# Side-chain swaps in a minibinder against a bacterial dehydrogenase

The target was a bacterial NAD(P)-dependent dehydrogenase of the short-subunit alcohol dehydrogenase family.

Target sequence: MDVLINSAGIAALAPAEELSLDAWNRTMAVNLSGTFFMSQAVGRHMLAAGRGKIINLASQAASVGLVEHAAYCASKAGVVGLTKVLATEWAGRGVTANCISPTVVLTDLGRKAWAGEKGEAAKREIPVGRFALPREVAGAALFLASGASDMINGADLVVDGGYTIR

Starting binder sequence: MFSIKGEEERVGGYVFFPLTISDDDGDEVEITVVFPDDDDDESKVMKKIFKELLKLIKEAVRRRERRRRRR

Modelled complex:
């Protein structure tokens, strides 16, 4: 296996004081533990082969506090952190590991959820003035999967229209 | 000529989609995409990103085939 793309992502939204233990544990298990153990299992094969690229989907939630996203934010910050460890330990054996951190990625279902003033206010917080498209995140993933990215290691490739730089 | 193969597998609460990209010379690249086996809204976003990735890979292969034919 030459490239692994981990797209683990679920979100259980609640005010921090109301977030249940079960919602916390499920979010951490899927987003963080799932990303690590998949990277570990595949990484063993990549290390044996002396080559591989791991690409982990993180989020803007890894670097900013989003209202009602306590477990999601914690899990995605953890993904960025664990990716740096893999990158540090494995690069001498031909395996690189990187993250992608998008902002809101707009889908057909998401258009209704973000309709109206709520969505417009959220877009105003993004310097580019719009949400990301699925194909824009896919393009970042394709670049990181390619040989053009061989010197990129332990990075978090931000696809957020400037949201997190201010 | 490039070929793209892949078939979805569901294991342990995850969906695995291995993509194998091969050419006529026998060179092969394998890309595996993993996302949760879940109907959560965030999981649906991840699936859409994967579908767009597959489209971009197909477009890149078609562009390389056109260039090879012009040579």
């Amino acid at each position: 296996m030459d490239v692994l793309i981990n797209s683990a992502g679920i979100a259980a939204l609640a005010p921090a004081e109301e977030l249940s233990l079960d919602a916390w544990n499920r979010t951490m298990a899927v987003n963080l533990s799932g990303t690590f153990f998949m990277s570990q299992a595949v990484g063993r094969h990549m290390l044996a082969a002396g080559r591989g690229k791991i690409i982990n989907l993180a989020s803007q939630a890894a670097s900013v506090g989003l209202v009602e996203h306590a477990a999601y934010c914690a899990s995605k910050a953890g993904v960025v952190g664990l990716t740096k460890v893999l990158a540090t330990e494995w690069a001498g054996r031909g395996v690189t590991a990187n993250c992608i951190s998008p902002t809101v990625v707009l889908t057909d279902l998401g258009r209704k959820a973000w309709a109206g003033e709520k969505g417009e206010a959220a877009k105003r917080e993004i310097p580019v003035g719009r949400f990301a498209l699925p194909r824009e995140v896919a393009g970042a993933a394709l670049f990181l999967a390619s040989g053009a990215s061989d010197m990129i290691n332990g990075a978090d490739l931000v696809v957020d229209g400037g949201y997190t730089i201010r | 000529m490039f070929s793209i193969k892949g078939e979805e597998e569901r294991v342990g609460g995850y969906v695995f989609f291995p993509l194998t990209i091969s050419d006529d010379d026998g060179d092969e690249v394998e890309i595996t995409v993993v996302f949760p086996d879940d109907d959560d809204d965030e999981s649906k976003v991840m699936k859409k990103i994967f579908k767009e990735l597959l489209k971009l890979i197909k477009e890149a292969v078609r562009r390389r085939e056109r260039r090879r034919r012009r040579r």

All structures and binding changes described here came from a computational model's assessment of predicted interfaces, and none was measured.

## The binder's loop and helix

The first candidate, D38Y, was predicted to be tolerated, with no gain over the parent (the best design so far), which stayed in place. In the binder's loop, Asp38 had touched target Ile10 and formed a salt bridge with target Arg26. Tyrosine kept Ile10 and reached target Val30, but the salt bridge and nearby hydrogen bonds to the target backbone disappeared. The added packing may have offset these polar losses.

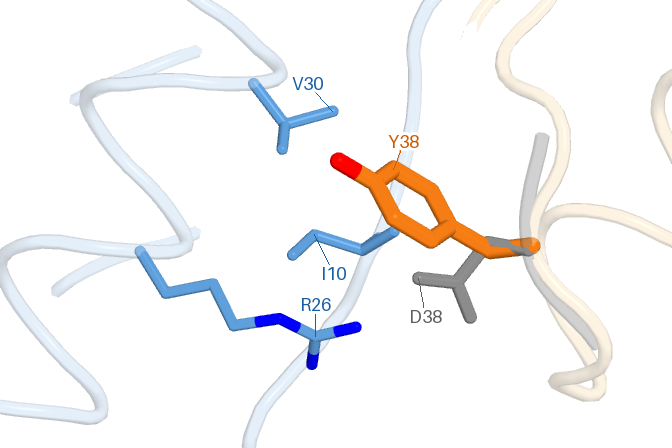
D38Y beside target Ile10, Arg26 and Val30, with the old side chain in gray, the new one in orange and target residues in blue. Only one of the repeated predictions is pictured each time, with dashes for its possible hydrogen bonds; some don't hold up in repeat predictions, and the text doesn't count them.

D40F+K48R+E52R came out far behind in the prediction and was dropped. In the parent, loop residue Asp40 had hydrogen-bonded to the backbone of target Ala11, while on the helix Lys48 lay against target Thr107 and Pro134, and Glu52 against target Pro134 and Arg135. The model could not place the variant reliably, so its contacts were unknown and no single swap could be blamed.

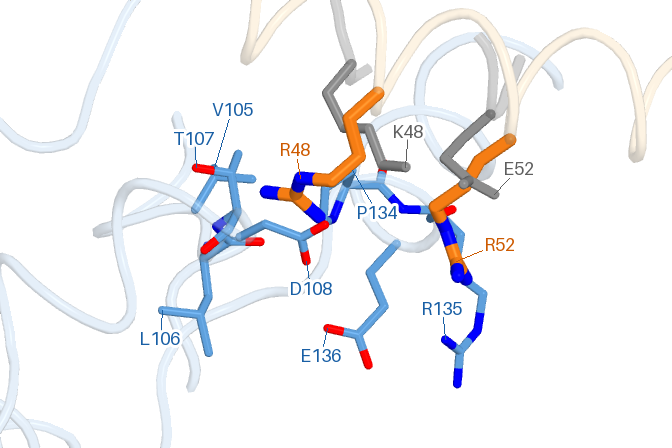
E52R and K48R, with the variant laid onto the parent's pose, near target Thr107, Pro134 and Arg135.

E42D made no appreciable difference to the prediction and was not kept. The shorter acid on the binder's helix retained the hydrogen bond to target Tyr72 and the contact with target Gly9, but no longer packed against target Ile10 or Tyr72. The hydrogen bond may have mattered more than side-chain length.

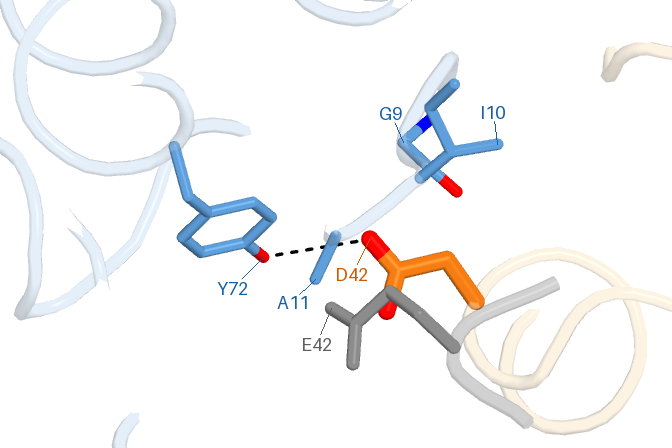
E42D near target Gly9, Ile10, Ala11 and Tyr72.

L56F was predicted to be damaging. Further along the helix, Leu56 had touched only target Ala138, whereas phenylalanine also reached target Arg135, Gly139 and Leu142. Meanwhile, binder Asp40 and Ser43 lost hydrogen bonds to the target backbone. The bulky ring may have shifted how the helix sat, at a cost its extra contacts did not repay.

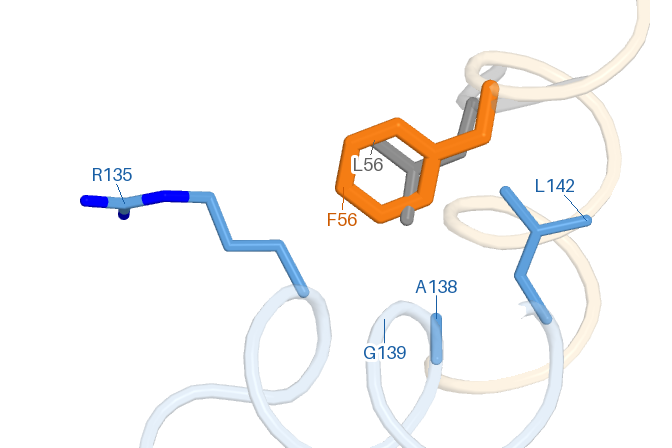
L56F among target Arg135, Ala138, Gly139 and Leu142.

With E52K, the binder came out behind in the prediction. Lysine lay against target Pro134 and Arg135 just as glutamate had, so packing did not explain the result. Placing a positive charge beside the arginine in place of a negative one was a plausible cause.

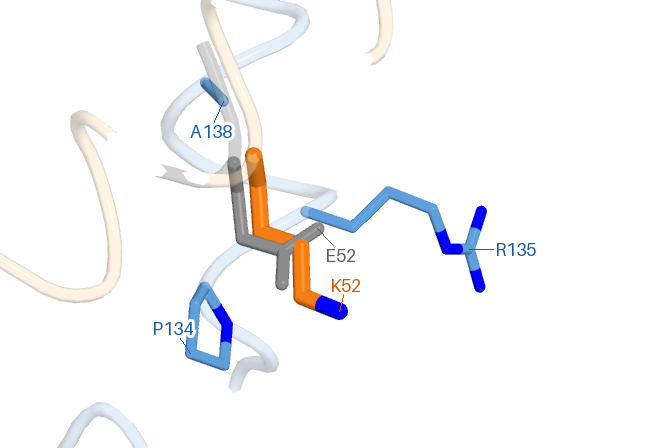
E52K beside target Pro134, Arg135 and Ala138.

## The paired strands and their surroundings

E30K+S43A came out ahead in the prediction and became the parent. Binder position 30, on the third strand, kept its backbone hydrogen bonds to target Asp2 and Val3 but lost contact with target Met1. On the helix, Ala43 kept the backbone bond to target Gly9 while giving up the one made by serine's hydroxyl. Lysine may have suited the acidic target Asp2 better than glutamate did, although neither swap was tested alone.

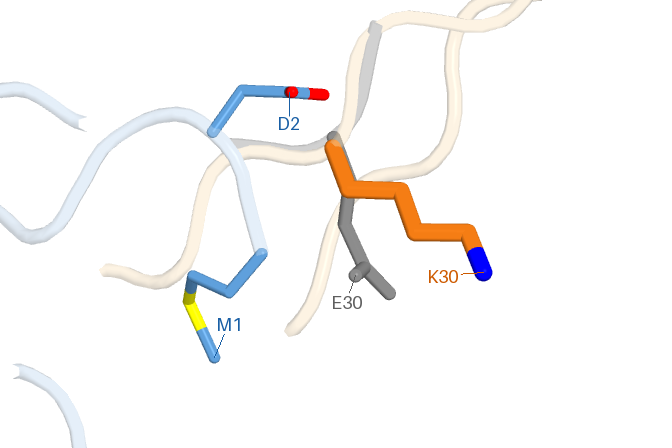
E30K next to target Met1 and Asp2.

P36Y left the prediction essentially unchanged and was set aside. At the end of the binder's third strand, tyrosine kept proline's contacts with target Ala8 and Ile10 and added target Val30. Binder Val34 gained a hydrogen bond to target Ser7, while binder Phe35 lost touch with that serine. The site apparently had room for a ring without rewarding it.

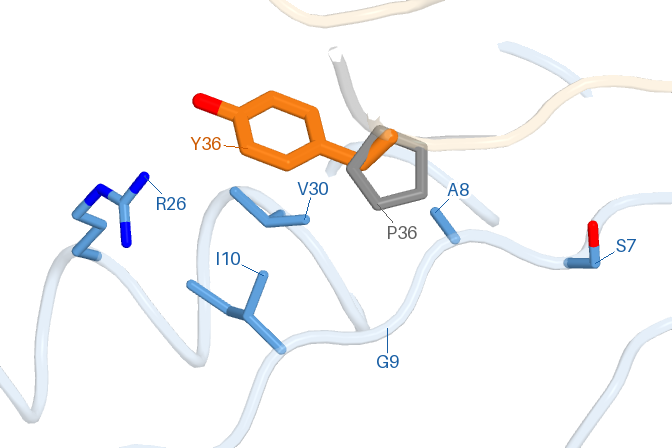
P36Y near target Ala8, Ile10 and Val30.

The model predicted E52F to be damaging. The ring still rested on target Pro134 and Arg135, but neighboring binder Leu53 lost target Ala138. Since both a positive and a neutral replacement had fallen behind, glutamate's negative charge near Arg135 was probably useful in itself.

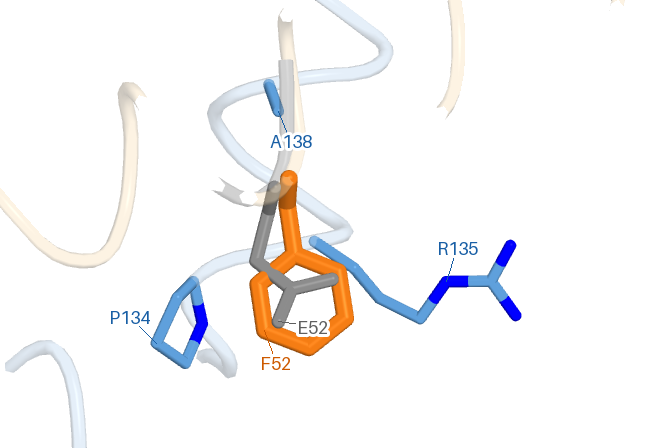
E52F against target Pro134, Arg135 and Ala138.

Y14W+E28K+I49P was predicted to be severely damaging. On the binder's second strand, tryptophan packed against target Ala8, Val30 and Gly34, where tyrosine had only grazed the surface. Binder position 28 remained marginal to target Asp2. On the helix, Ile49 had nestled against target Val105, Pro134 and Val137, but proline touched only target Thr107. Proline, which disrupts helices and here gave up hydrophobic packing, was the likeliest culprit, though it was not isolated.

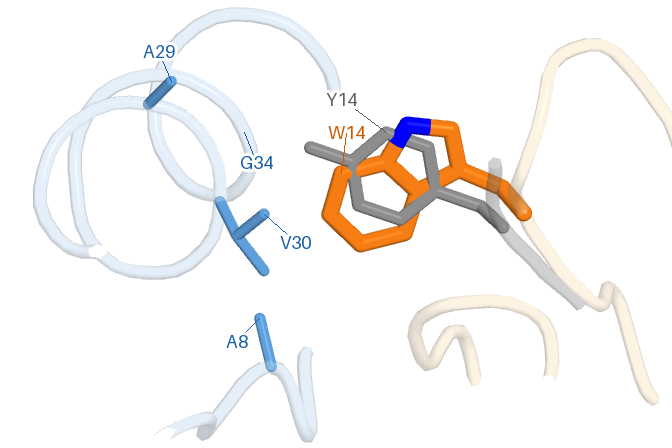
Y14W near target Ala8, Ala29, Val30 and Gly34.

T32L was predicted to be advantageous and was carried forward. Like threonine, leucine on the binder's third strand packed against target Met1 and Leu4 and made backbone hydrogen bonds with target Val3 and Ile5. Binder Lys30 also gained contact with target Met1, and binder Pro36 with target Gly9. A larger, fully nonpolar side chain probably suited these greasy neighbors better than a hydroxyl.

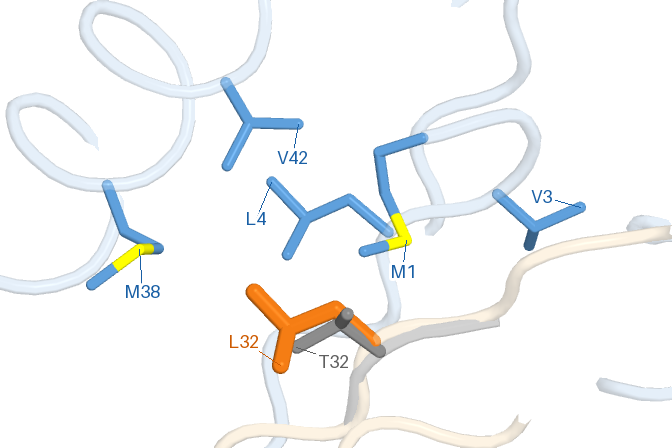
T32L among target Met1, Val3, Leu4, Met38 and Val42.

F16Y was tolerated in the prediction but brought no gain, so the parent stood. Either ring on the binder's second strand rested on target Met38, and the added hydroxyl found no partner on the target.

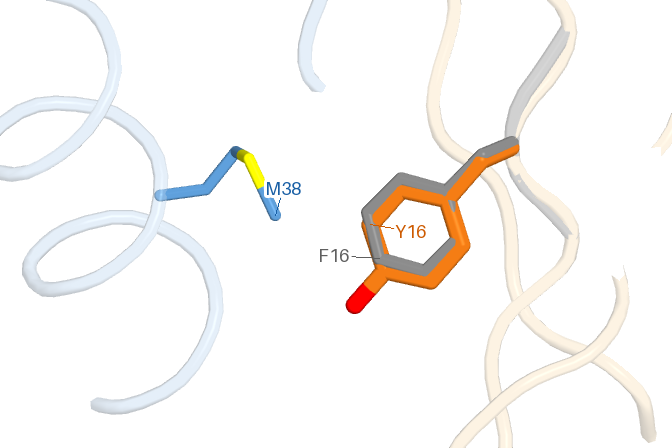
F16Y beside target Met38.

V29F+P36L+K58R came out ahead in the prediction and replaced the parent. On the third strand, Val29 had only brushed target Asp2, whereas phenylalanine packed against both Asp2 and target Val3. Binder Leu36 kept target Ala8 but lost proline's contacts with target Gly9 and Ile10. Helix position 58 had no stable target contact with either side chain. Elsewhere, binder Ile31 gained target Ile5 and binder Tyr14 gained target Ala8, while binder Asp38 lost target Ile10. Closer packing along the paired strands may have helped, but credit could not be divided among the swaps.

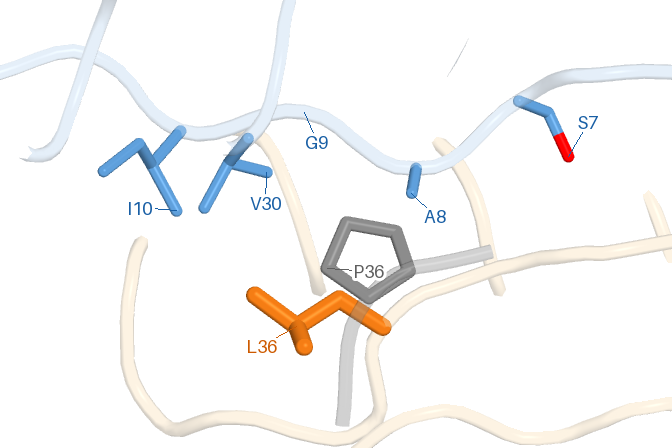
P36L near target Ser7, Ala8, Gly9, Ile10 and Val30.

For D38N+L54Y, the prediction was level with the parent, which was retained. Neither binder position, one in the loop and one on the helix, engaged the target consistently before or after, which probably explained the indifference.

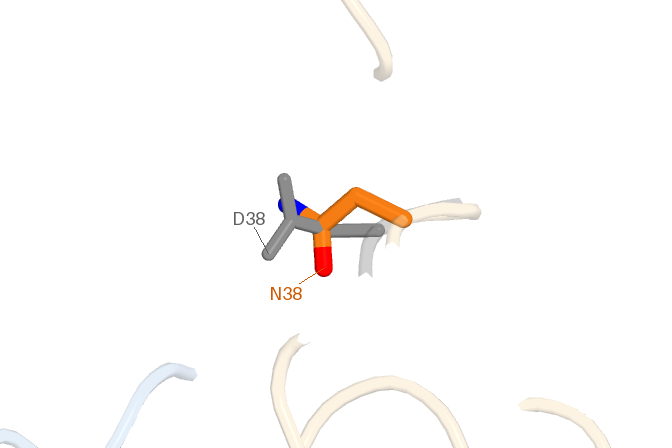
D38N, with no target residue close enough to be drawn.

V34A+E42H came out behind in the prediction. On the third strand, alanine lost valine's packing against target Met38 and the backbone bond with target Ala8. On the helix, histidine touched target Ile10, Ala11 and Tyr72 but lacked glutamate's hydrogen bond to that tyrosine. Either loss could have been responsible.

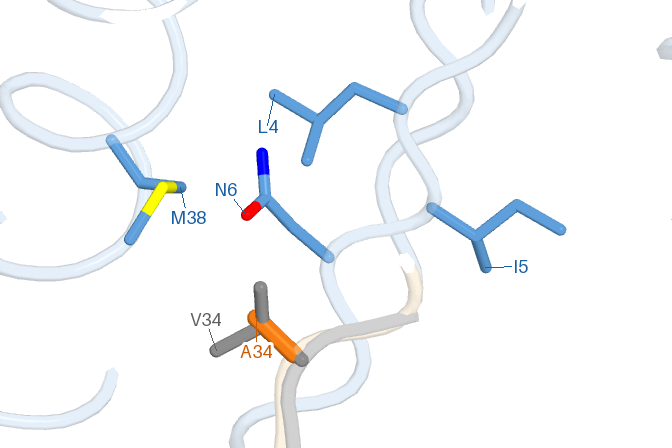
V34A near target Leu4, Ile5, Asn6 and Met38.

## The helix face and the second strand

L56A was predicted to be tolerated, though it was not adopted. Leucine had by then been packing on target Arg135 and Ala138, while alanine merely skimmed target Leu142. Binder Glu59 also lost its salt bridge to target Arg135. Taken with the phenylalanine result, this suggested that excess bulk at binder position 56 cost more than missing contact.

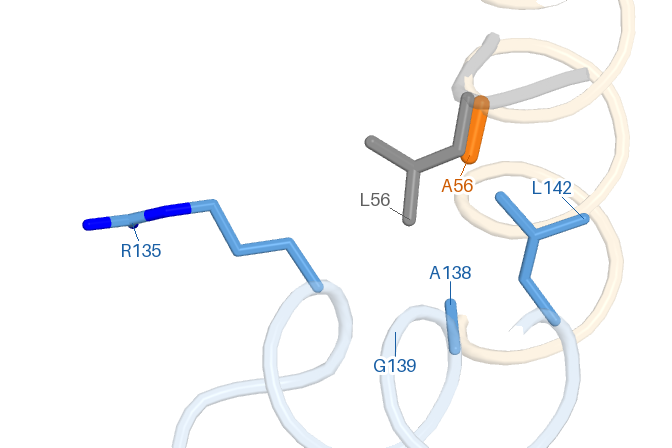
L56A near target Arg135, Ala138, Gly139 and Leu142.

E42D+K48E came out even in the prediction and was not kept. Binder Asp42 reproduced glutamate's contacts with target Gly9, Ile10 and Tyr72, including the hydrogen bond to the tyrosine. Binder Glu48 lay on target Thr107 and Pro134 as lysine had. These preserved contacts fitted the neutral outcome, although binder Ile49 lost target Val105.

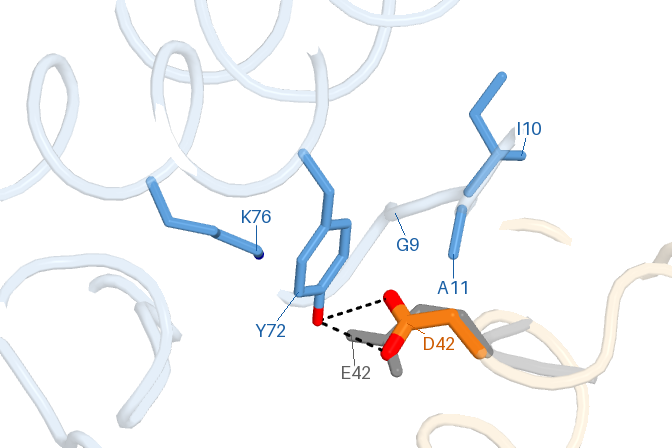
E42D near target Gly9, Ile10, Tyr72 and Lys76.

With Y14K, the prediction again showed no clear change, and the parent stayed. Tyrosine on the second strand had touched target Ala8, whereas lysine only grazed target Gly34. The aromatic contact appeared dispensable.

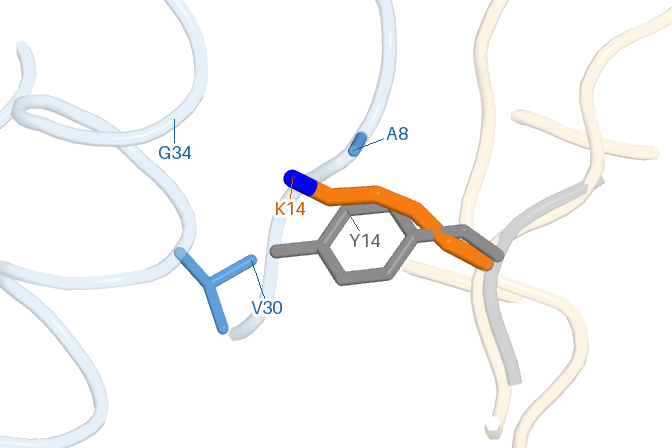
Y14K near target Ala8, Val30 and Gly34.

P18E proved advantageous in the prediction and became the parent. Proline on the binder's second strand had made no lasting target contact, while glutamate reached target Met1. Binder Leu36 lost target Ala8. The new contact may have helped, as may removing a proline, which lacks the backbone NH used in strand pairing.

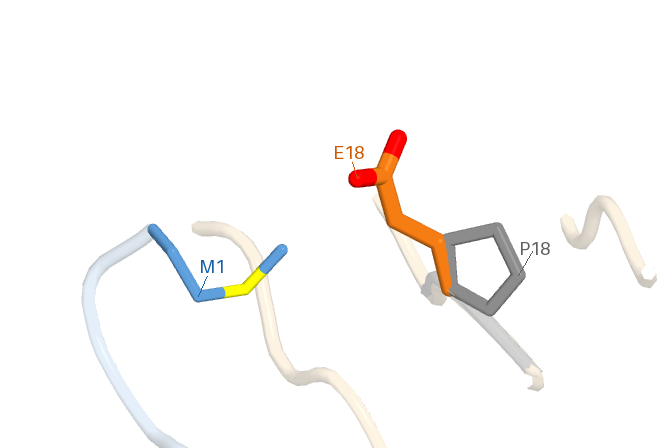
P18E beside target Met1.

K48E, this time alone, was predicted to be tolerated and was not taken up. Contacts with target Thr107 and Pro134 survived the charge reversal. Both residues are uncharged, so binder position 48 probably contributed through the hydrocarbon stretch that lysine and glutamate share.

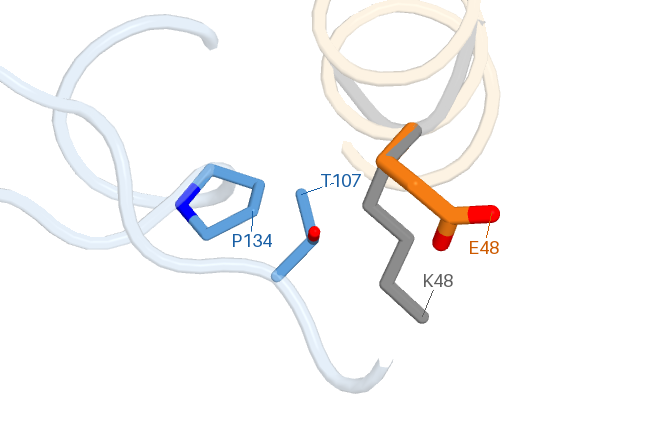
K48E against target Thr107 and Pro134.

## What the target favored

The best design carried P18E+V29F+E30K+T32L+P36L+S43A+K58R. It came out far ahead of the starting binder in the prediction, with a confidently modelled interface.

Final binder sequence: MFSIKGEEERVGGYVFFELTISDDDGDEFKILVVFLDDDDDEAKVMKKIFKELLKLIREAVRRRERRRRRR

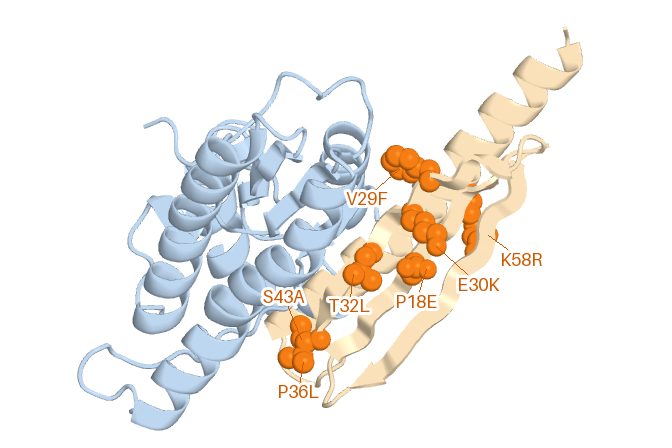
The final complex, with the target in pale blue, the binder in pale orange and side chains that differ from the start as orange spheres.

The predictions favored a binder strand, positions 30 to 34, paired backbone to backbone with the target from Asp2 to Ala8 and lined with nonpolar side chains. Leucine was preferred to threonine at binder position 32, against target Met1 and Leu4, while binder Val34 and an aromatic ring at 16 covered target Met38. Glutamate was preferred to proline at binder position 18. Binder Phe29 and Lys30 belonged to favored combinations but were not tested singly.

On the binder's helix, the predictions supported an acid of either length at 42 to hydrogen-bond with target Tyr72, a hydrophobic residue such as isoleucine at 49 against target Val105, Pro134 and Val137, and glutamate at 52 near target Arg135. Binder positions 14, 38 and 48 accepted quite different side chains. The changes to avoid were a positive or aromatic residue at 52, a bulky ring at 56 and, on evidence from combined swaps only, proline at 49 or the joint loss of valine at 34 and the acid at 42.